# Side-chain replacements in a minibinder against a DUF1330 protein

This site on a DUF1330 domain-containing protein asks one binder to handle two kinds of chemistry. The target's Met14, Gly15, Met16 and Val19 form a largely nonpolar patch, while its Arg42, Tyr43 and Asp53 present charges and hydrogen-bonding groups. An 80-residue helical minibinder has to cover the first region without leaving the polar groups of the second stripped of water and short of partners.

Target sequence: MSTFAVAHLHEVKMGMEIVEYLKRIDATLAPYGGHFVLHGGRYELLEGDWRGDLVAIEFPNRDLARAWYRSDAYQTILPLRTENSIGDVILIDAVPASHIATDVLCG

Starting binder sequence: KTAYERLEELLEEILGRVLRANRRPELMSEAEKAELARMLAEAERMLRDFVRRNPGTKEAREGTEFFASVKEAVEKARAQ

In silico complex, binder last:
Amino acid sequence: MSTFAVAHLHEVKMGMEIVEYLKRIDATLAPYGGHFVLHGGRYELLEGDWRGDLVAIEFPNRDLARAWYRSDAYQTILPLRTENSIGDVILIDAVPASHIATDVLCG
Amino acid sequence: KTAYERLEELLEEILGRVLRANRRPELMSEAEKAELARMLAEAERMLRDFVRRNPGTKEAREGTEFFASVKEAVEKARAQ
């Protein structure tokens, strides 16, 4: 079952460092089966006050997502993003295909 | 601010404007496209001057690479 790395980047300094990060990140993902599913795309505000960018990267499972995040390759480029942005990053598991909305009530 | 820092700041501003417009296409008016082209031309002049005065430096190479990335982003955004 898939695991997503989700980033909500509230502010980004779009300088050389972020450009380098963007050029290098795909290579860090490939060995762990990661691929972008959301990457700062066009959005329409329906409710509330949304700021910044949403990024989502899908991995085959949590162990691969963790291995990617901790990898030497990713850790090498990570400061290019963390030192030039403000945001939050999590790993979160997908729901099974059989999921229905009331399942959240049962834990 | 140094000449290189001024070039960096202009390129950052251009790229930031392009990426905001990619998220919000209504921000990419014909006037904005024209302004982006003018800003990019200014950055190109600043880069050429910097490279002429500072040949072979790390800053000259990095500035050239950053400019190329920003130019590509502007060209893609204006083609929409």

All structures and binding outcomes here are computed predictions, and none comes from an experiment. Each step is compared with the reference, the best design up to that point, beginning with the starting binder.

## Step 1: Gly16→Tyr/Phe66→Ser

With Gly16→Tyr/Phe66→Ser, the modelled interaction gets much weaker. In the reference, binder Gly16 in helix 1 grazes target Met14, and Phe66 in helix 3 covers target Gly15, Met16 and Val19. The variant cannot be placed reliably. Serine gives up a broad nonpolar surface and tyrosine may crowd the interface, but their effects cannot be separated.

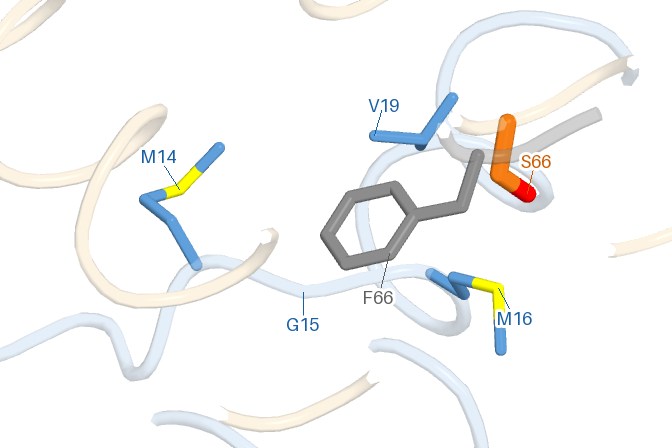
Phe66→Ser is shown with the old side chain in gray, the new one in orange, and target Met14, Gly15, Met16 and Val19 in blue. Here and below, any dashes link polar atoms that lie close in one sampled model; the discussion ignores those that don't recur across predictions.

## Step 2: Glu12→Gln

Glu12→Gln scores far below the reference. Binder Glu12, in helix 1, lies along target Lys13, Met14 and Gly15, whereas the variant has no dependable binding geometry. Glutamine keeps the shape but removes the charge, so attraction to Lys13 may matter, although no salt bridge is modelled there.

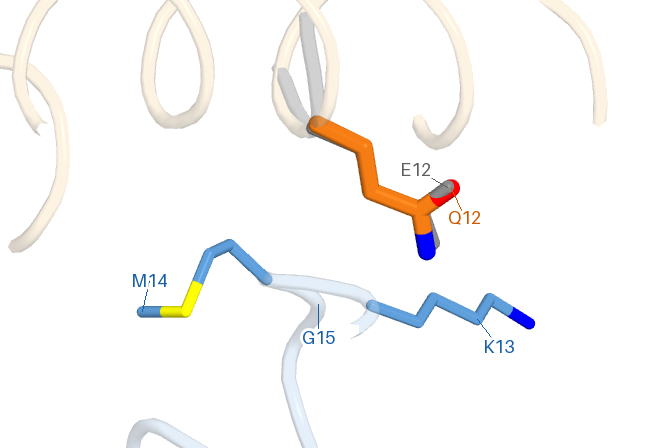
Glu12→Gln is overlaid on the reference pose beside target Lys13, Met14 and Gly15.

## Step 3: Leu15→Val

Leu15→Val is predicted to impair binding severely. The leucine extends from binder helix 1 to target Met14, and without it the arrangement of the chains is uncertain. Valine is shorter and branches next to the backbone, which probably costs both reach and helix stability.

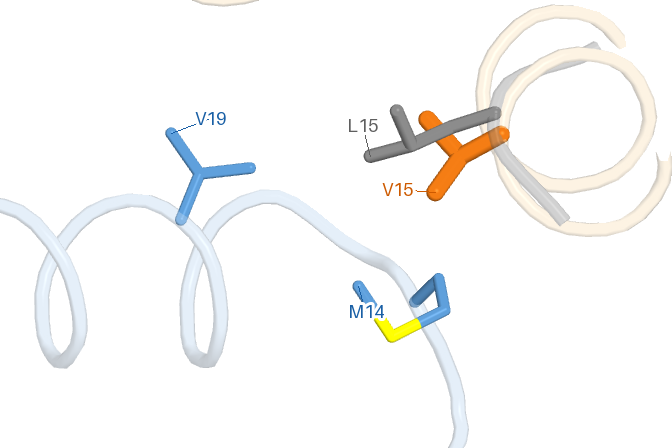
Leu15→Val is superimposed on the reference pose near target Met14 and Val19.

## Step 4: Glu62→Leu

Glu62→Leu reduces predicted binding. Binder Glu62, in helix 3, only brushes target Met16. Leucine is ordinarily a good neighbor for methionine, yet no convincing complex emerges, and the marginal original contact does not explain the loss.

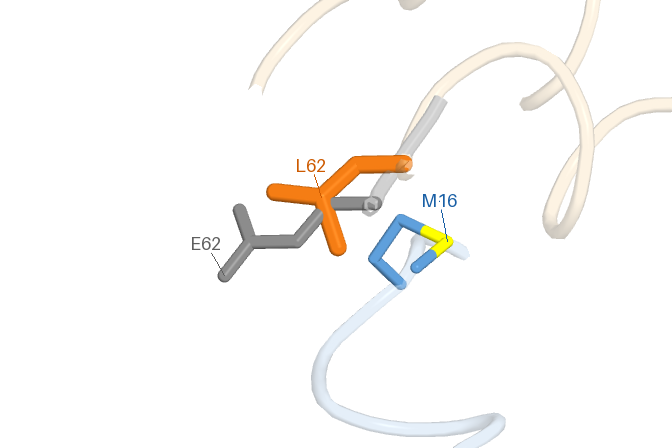
Glu62→Leu appears beside target Met16.

## Step 5: Phe66→Ile

Phe66→Ile is predicted to destabilize the complex greatly. The binder loses the ring that spans target Gly15, Met16 and Val19, and its placement becomes unreliable. Isoleucine is also hydrophobic, which suggests that shape matters: a flat ring can lie against the backbone that a glycine leaves exposed.

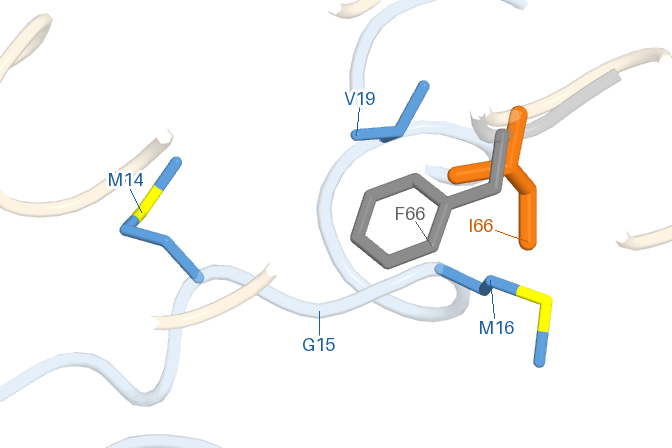
Phe66→Ile is laid onto the reference pose with target Met14, Gly15, Met16 and Val19.

## Step 6: Phe66→Tyr

After Phe66→Tyr, predicted binding is sharply reduced. The binder keeps an aromatic ring but no longer settles clearly over target Gly15, Met16 and Val19. The added hydroxyl may lack room or a hydrogen-bond partner. Together with the isoleucine result, this points to a need for a flat, wholly nonpolar side chain.

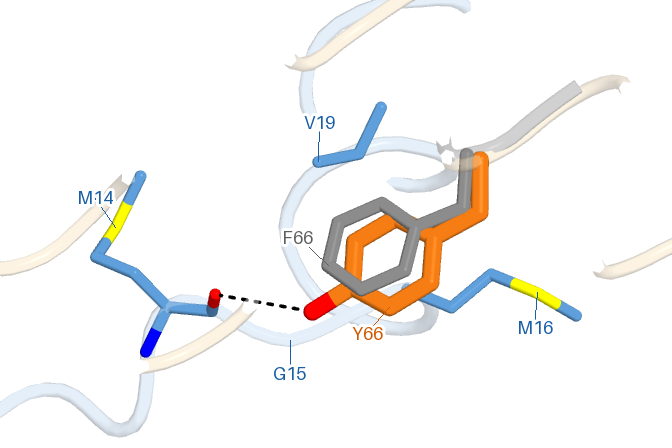
Phe66→Tyr is drawn with target Met14, Gly15, Met16 and Val19.

## Step 7: Arg23→Asn

The Arg23→Asn variant scores below the reference. Binder Arg23, at the end of helix 1, rests against target Asp53 and forms a salt bridge with it. Neutral, shorter asparagine cannot reproduce that pairing, a likely cause of the loss, though the variant's own contacts are unresolved.

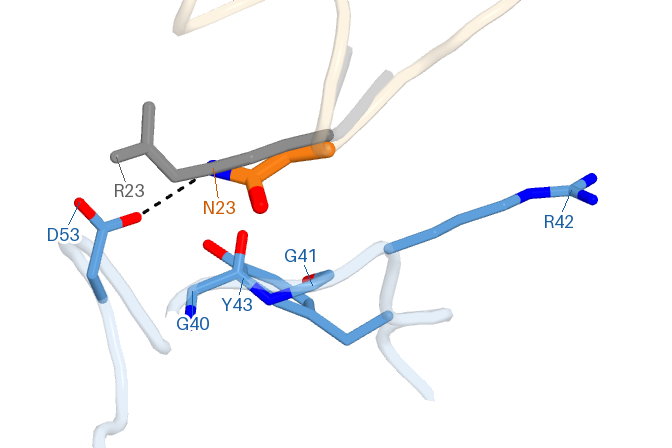
Arg23→Asn is shown near target Gly40 to Tyr43 and Asp53.

## Step 8: Arg23→Ala

Arg23→Ala makes the modelled interaction far weaker. A methyl group offers target Asp53 neither charge nor hydrogen bonds, and the binder has no well-defined position. Asparagine's milder penalty may reflect the polar character it retains.

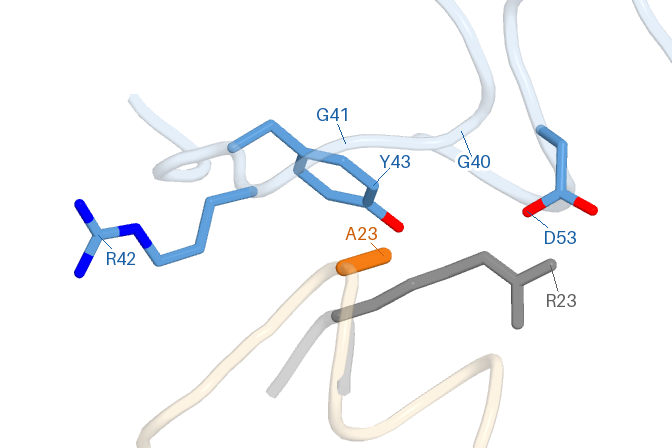
Arg23→Ala is pictured with target Gly40 to Tyr43 and Asp53.

## Step 9: Glu12→Asp/Glu62→Phe

Together, Glu12→Asp/Glu62→Phe are predicted to impair binding heavily. One shortens the binder side chain running along target Lys13 to Gly15, and the other adds bulk near target Met16. No trustworthy complex results. Keeping the charge at position 12 is not enough in this pair, but either replacement could be responsible.

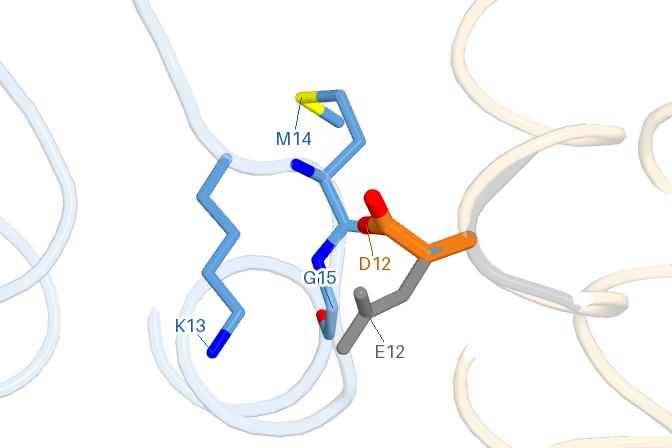
Glu12→Asp is overlaid on the reference pose next to target Lys13, Met14 and Gly15.

## Step 10: Asn22→Glu

Predicted binding drops steeply with Asn22→Glu. Binder Asn22 has no persistent target contact and the variant's docking is uncertain, so contacts offer no explanation. Asparagine often supports the backbone turn where a helix ends, and it may do so here, next to binder Arg23.

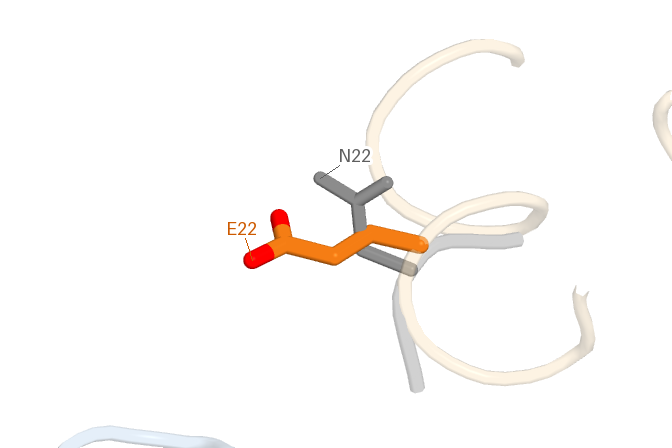
Asn22→Glu is shown with no target residue close enough to draw.

## Step 11: Glu8→Phe/Glu12→Val

Glu8→Phe/Glu12→Val scores far below the reference. Both glutamates belong to binder helix 1, where Glu8 meets target Met16 and Glu12 meets target Lys13 to Gly15. Making both hydrophobic leaves the binding mode unresolved. Losing Glu12 could suffice, given step 2, so the effect of Phe8 is unknown.

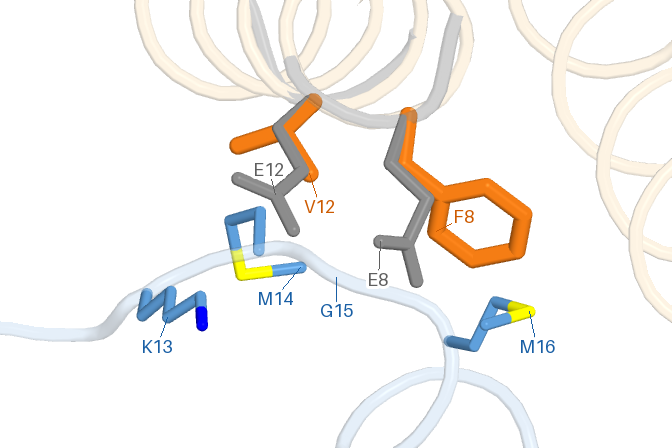
Glu8→Phe/Glu12→Val is superimposed on the reference pose with target Lys13 to Met16.

## Step 12: Arg23→His/Phe66→Tyr

The pair Arg23→His/Phe66→Tyr is predicted to destabilize the complex strongly. It alters the binder's salt bridge to target Asp53 and its cover over target Gly15, Met16 and Val19, and no reliable geometry remains. Histidine is shorter than arginine and mostly neutral, but its share is unclear because Tyr66 alone carries a large penalty.

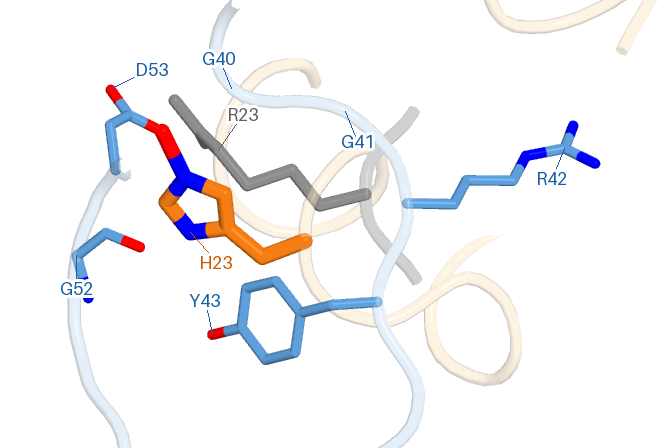
Arg23→His appears with target Gly40 to Tyr43, Gly52 and Asp53.

## Step 13: Glu12→Met

With Glu12→Met, the modelled interaction again gets much weaker. Methionine is long enough to follow glutamate's path along target Lys13, Met14 and Gly15, yet the binder finds no definite seat. Two neutral side chains of similar length have now fared poorly, supporting the inference that the carboxylate matters.

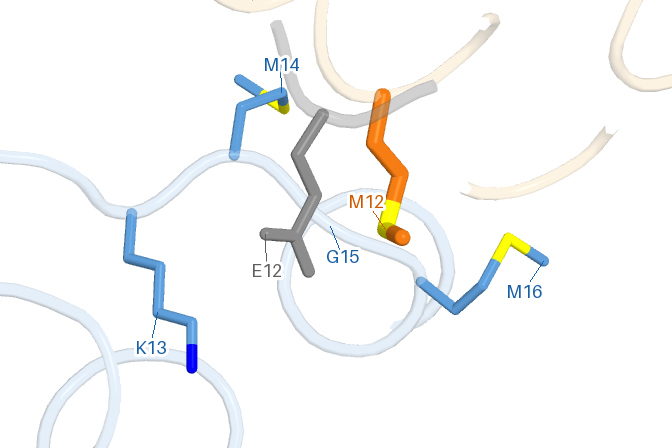
Glu12→Met is drawn beside target Lys13 to Met16.

## Step 14: Glu12→Arg/Phe66→Ile

Glu12→Arg/Phe66→Ile greatly reduces predicted binding. The binder gains a positive charge near target Lys13 and loses its ring over target Gly15, Met16 and Val19, leaving its orientation uncertain. Repulsion is plausible, but Ile66 is already very costly alone. The starting binder remains the reference.

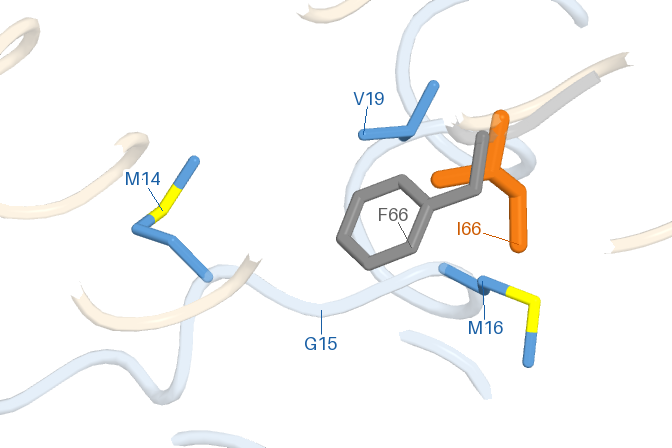
Phe66→Ile is laid onto the reference pose near target Met14, Gly15, Met16 and Val19.

## Step 15: Gly63→Leu

Gly63→Leu makes the modelled interaction much stronger and is carried forward. Binder Gly63, in helix 3, has no lasting target contact, while leucine just reaches target Met16. So light a touch seems too little to explain the gain. Leucine favors helices far more than glycine does, and may also steady the helix that carries Phe66.

Elsewhere, binder Arg23 gains a hydrogen bond between its backbone and that of target Tyr43. Binder Glu8 and Glu12 come close to the similarly charged target Glu17, a possible cost that is apparently outweighed.

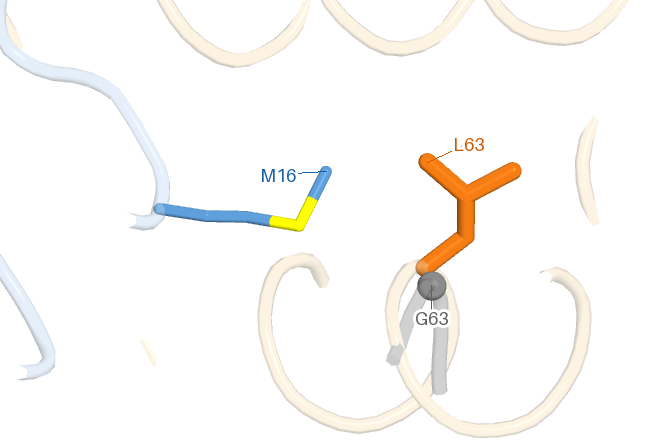
Gly63→Leu is shown beside target Met16.

## Step 16: Met28→Pro

Met28→Pro is predicted to improve binding and joins Leu63 in the reference. Binder Met28 sits in a loop without a consistent target contact, and proline there only skims target Arg42.

The larger changes are nearby. Binder Ala21, Asn22 and Arg24 gain backbone-mediated hydrogen bonds with target Arg42, while packing is lost between binder Arg24 and target Tyr43 and between binder Pro25 and target Arg42. Proline restricts backbone rotation, so it may hold the loop in a shape suited to those bonds.

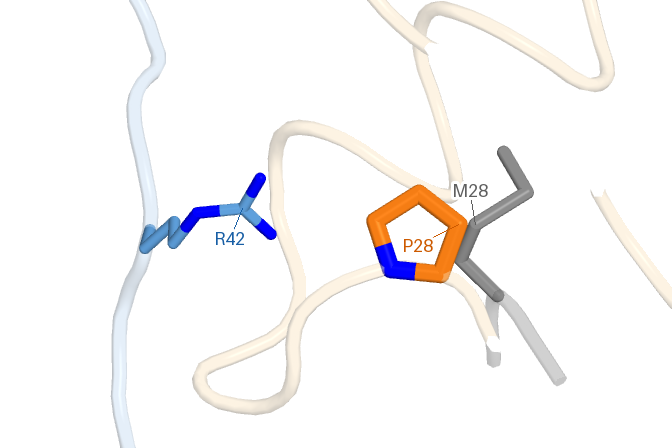
Met28→Pro is pictured next to target Arg42.

## Step 17: Leu19→His/Gln80→Thr

Leu19→His/Gln80→Thr scores above the reference, and both replacements are kept. In binder helix 1, His19 preserves leucine's contact with target Met14 and adds a hydrogen bond to target Asp53. At the binder's C terminus, Gln80 hydrogen-bonds to target Arg42, whereas Thr80 has no regular partner. Binder Glu12 also stops packing against target Met14, as does binder Arg23 against target Asp53, although that salt bridge survives.

Histidine suits the boundary between nonpolar and polar regions, offering both a ring face and a hydrogen-bond donor. That could explain the gain, but neither replacement is tested alone.

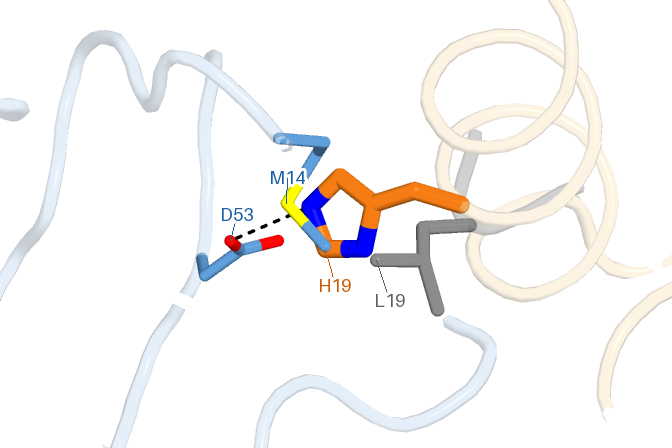
Leu19→His appears with target Met14 and Asp53.

## Step 18: Ala21→Tyr

Ala21→Tyr leaves predicted binding essentially unchanged, so alanine stays. Either residue at this position in binder helix 1 makes a backbone hydrogen bond to target Arg42. The ring adds no target contact, which probably explains why it makes so little difference.

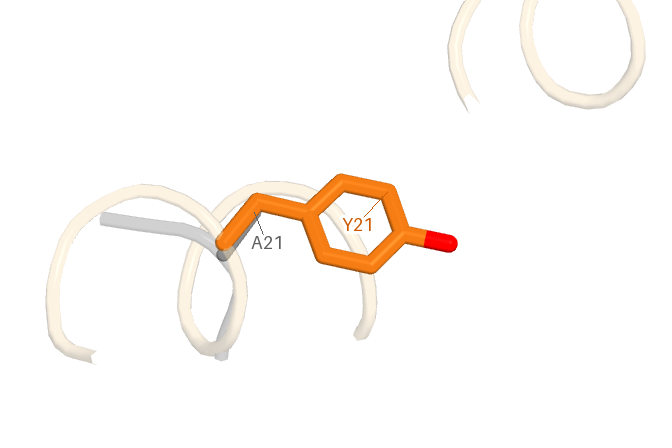
Ala21→Tyr is shown without target residues, as none is near enough to draw.

## The resulting design

The best design carries Leu19→His/Met28→Pro/Gly63→Leu/Gln80→Thr. It scores far above the starting binder, and its interface is predicted with confidence.

Final binder sequence: KTAYERLEELLEEILGRVHRANRRPELPSEAEKAELARMLAEAERMLRDFVRRNPGTKEARELTEFFASVKEAVEKARAT

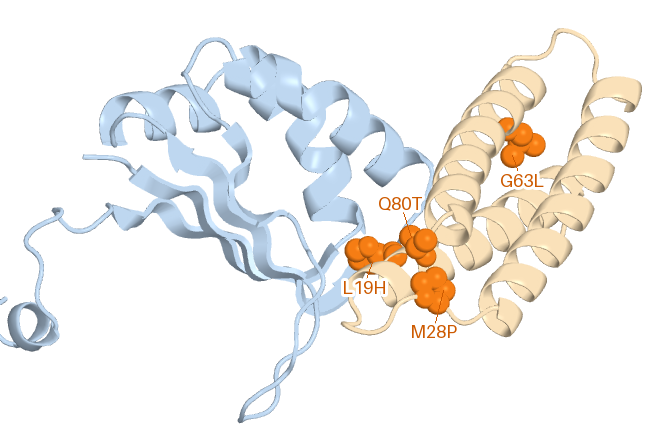
The whole complex shows the target in pale blue, the binder in pale orange, and side chains that differ from the start as orange spheres.

## What this target wants from a binder

At the nonpolar patch, the predictions favor closely fitted hydrophobic side chains: binder Phe66 over target Gly15, Met16 and Val19, Leu15 against target Met14, and Leu63 against target Met16. Leucine in place of glycine at 63 gives the largest predicted gain. Glutamate is preferred at binder positions 12, against target Gly15, and 62, against target Met16. Binder Ser69 hydrogen-bonds to target Lys23, though its importance is untested.

At the polar region, the predictions favor binder Arg23, which pairs with target Asp53 and lies against target Tyr43 and Gly52. They also favor Asn22 and Pro28 in the binder segment whose backbone engages target Arg42. Binder His19 links the two regions, with the caveat that its predicted benefit is seen only alongside Thr80.

The predictions argue against shortening binder Leu15 or Arg23, exchanging Phe66 even for tyrosine, neutralizing Glu12, or placing glutamate at 22. They also discourage adding hydrophobicity simply because a target methionine is close, since both Met12 and Leu62 in the binder weaken the modelled interaction.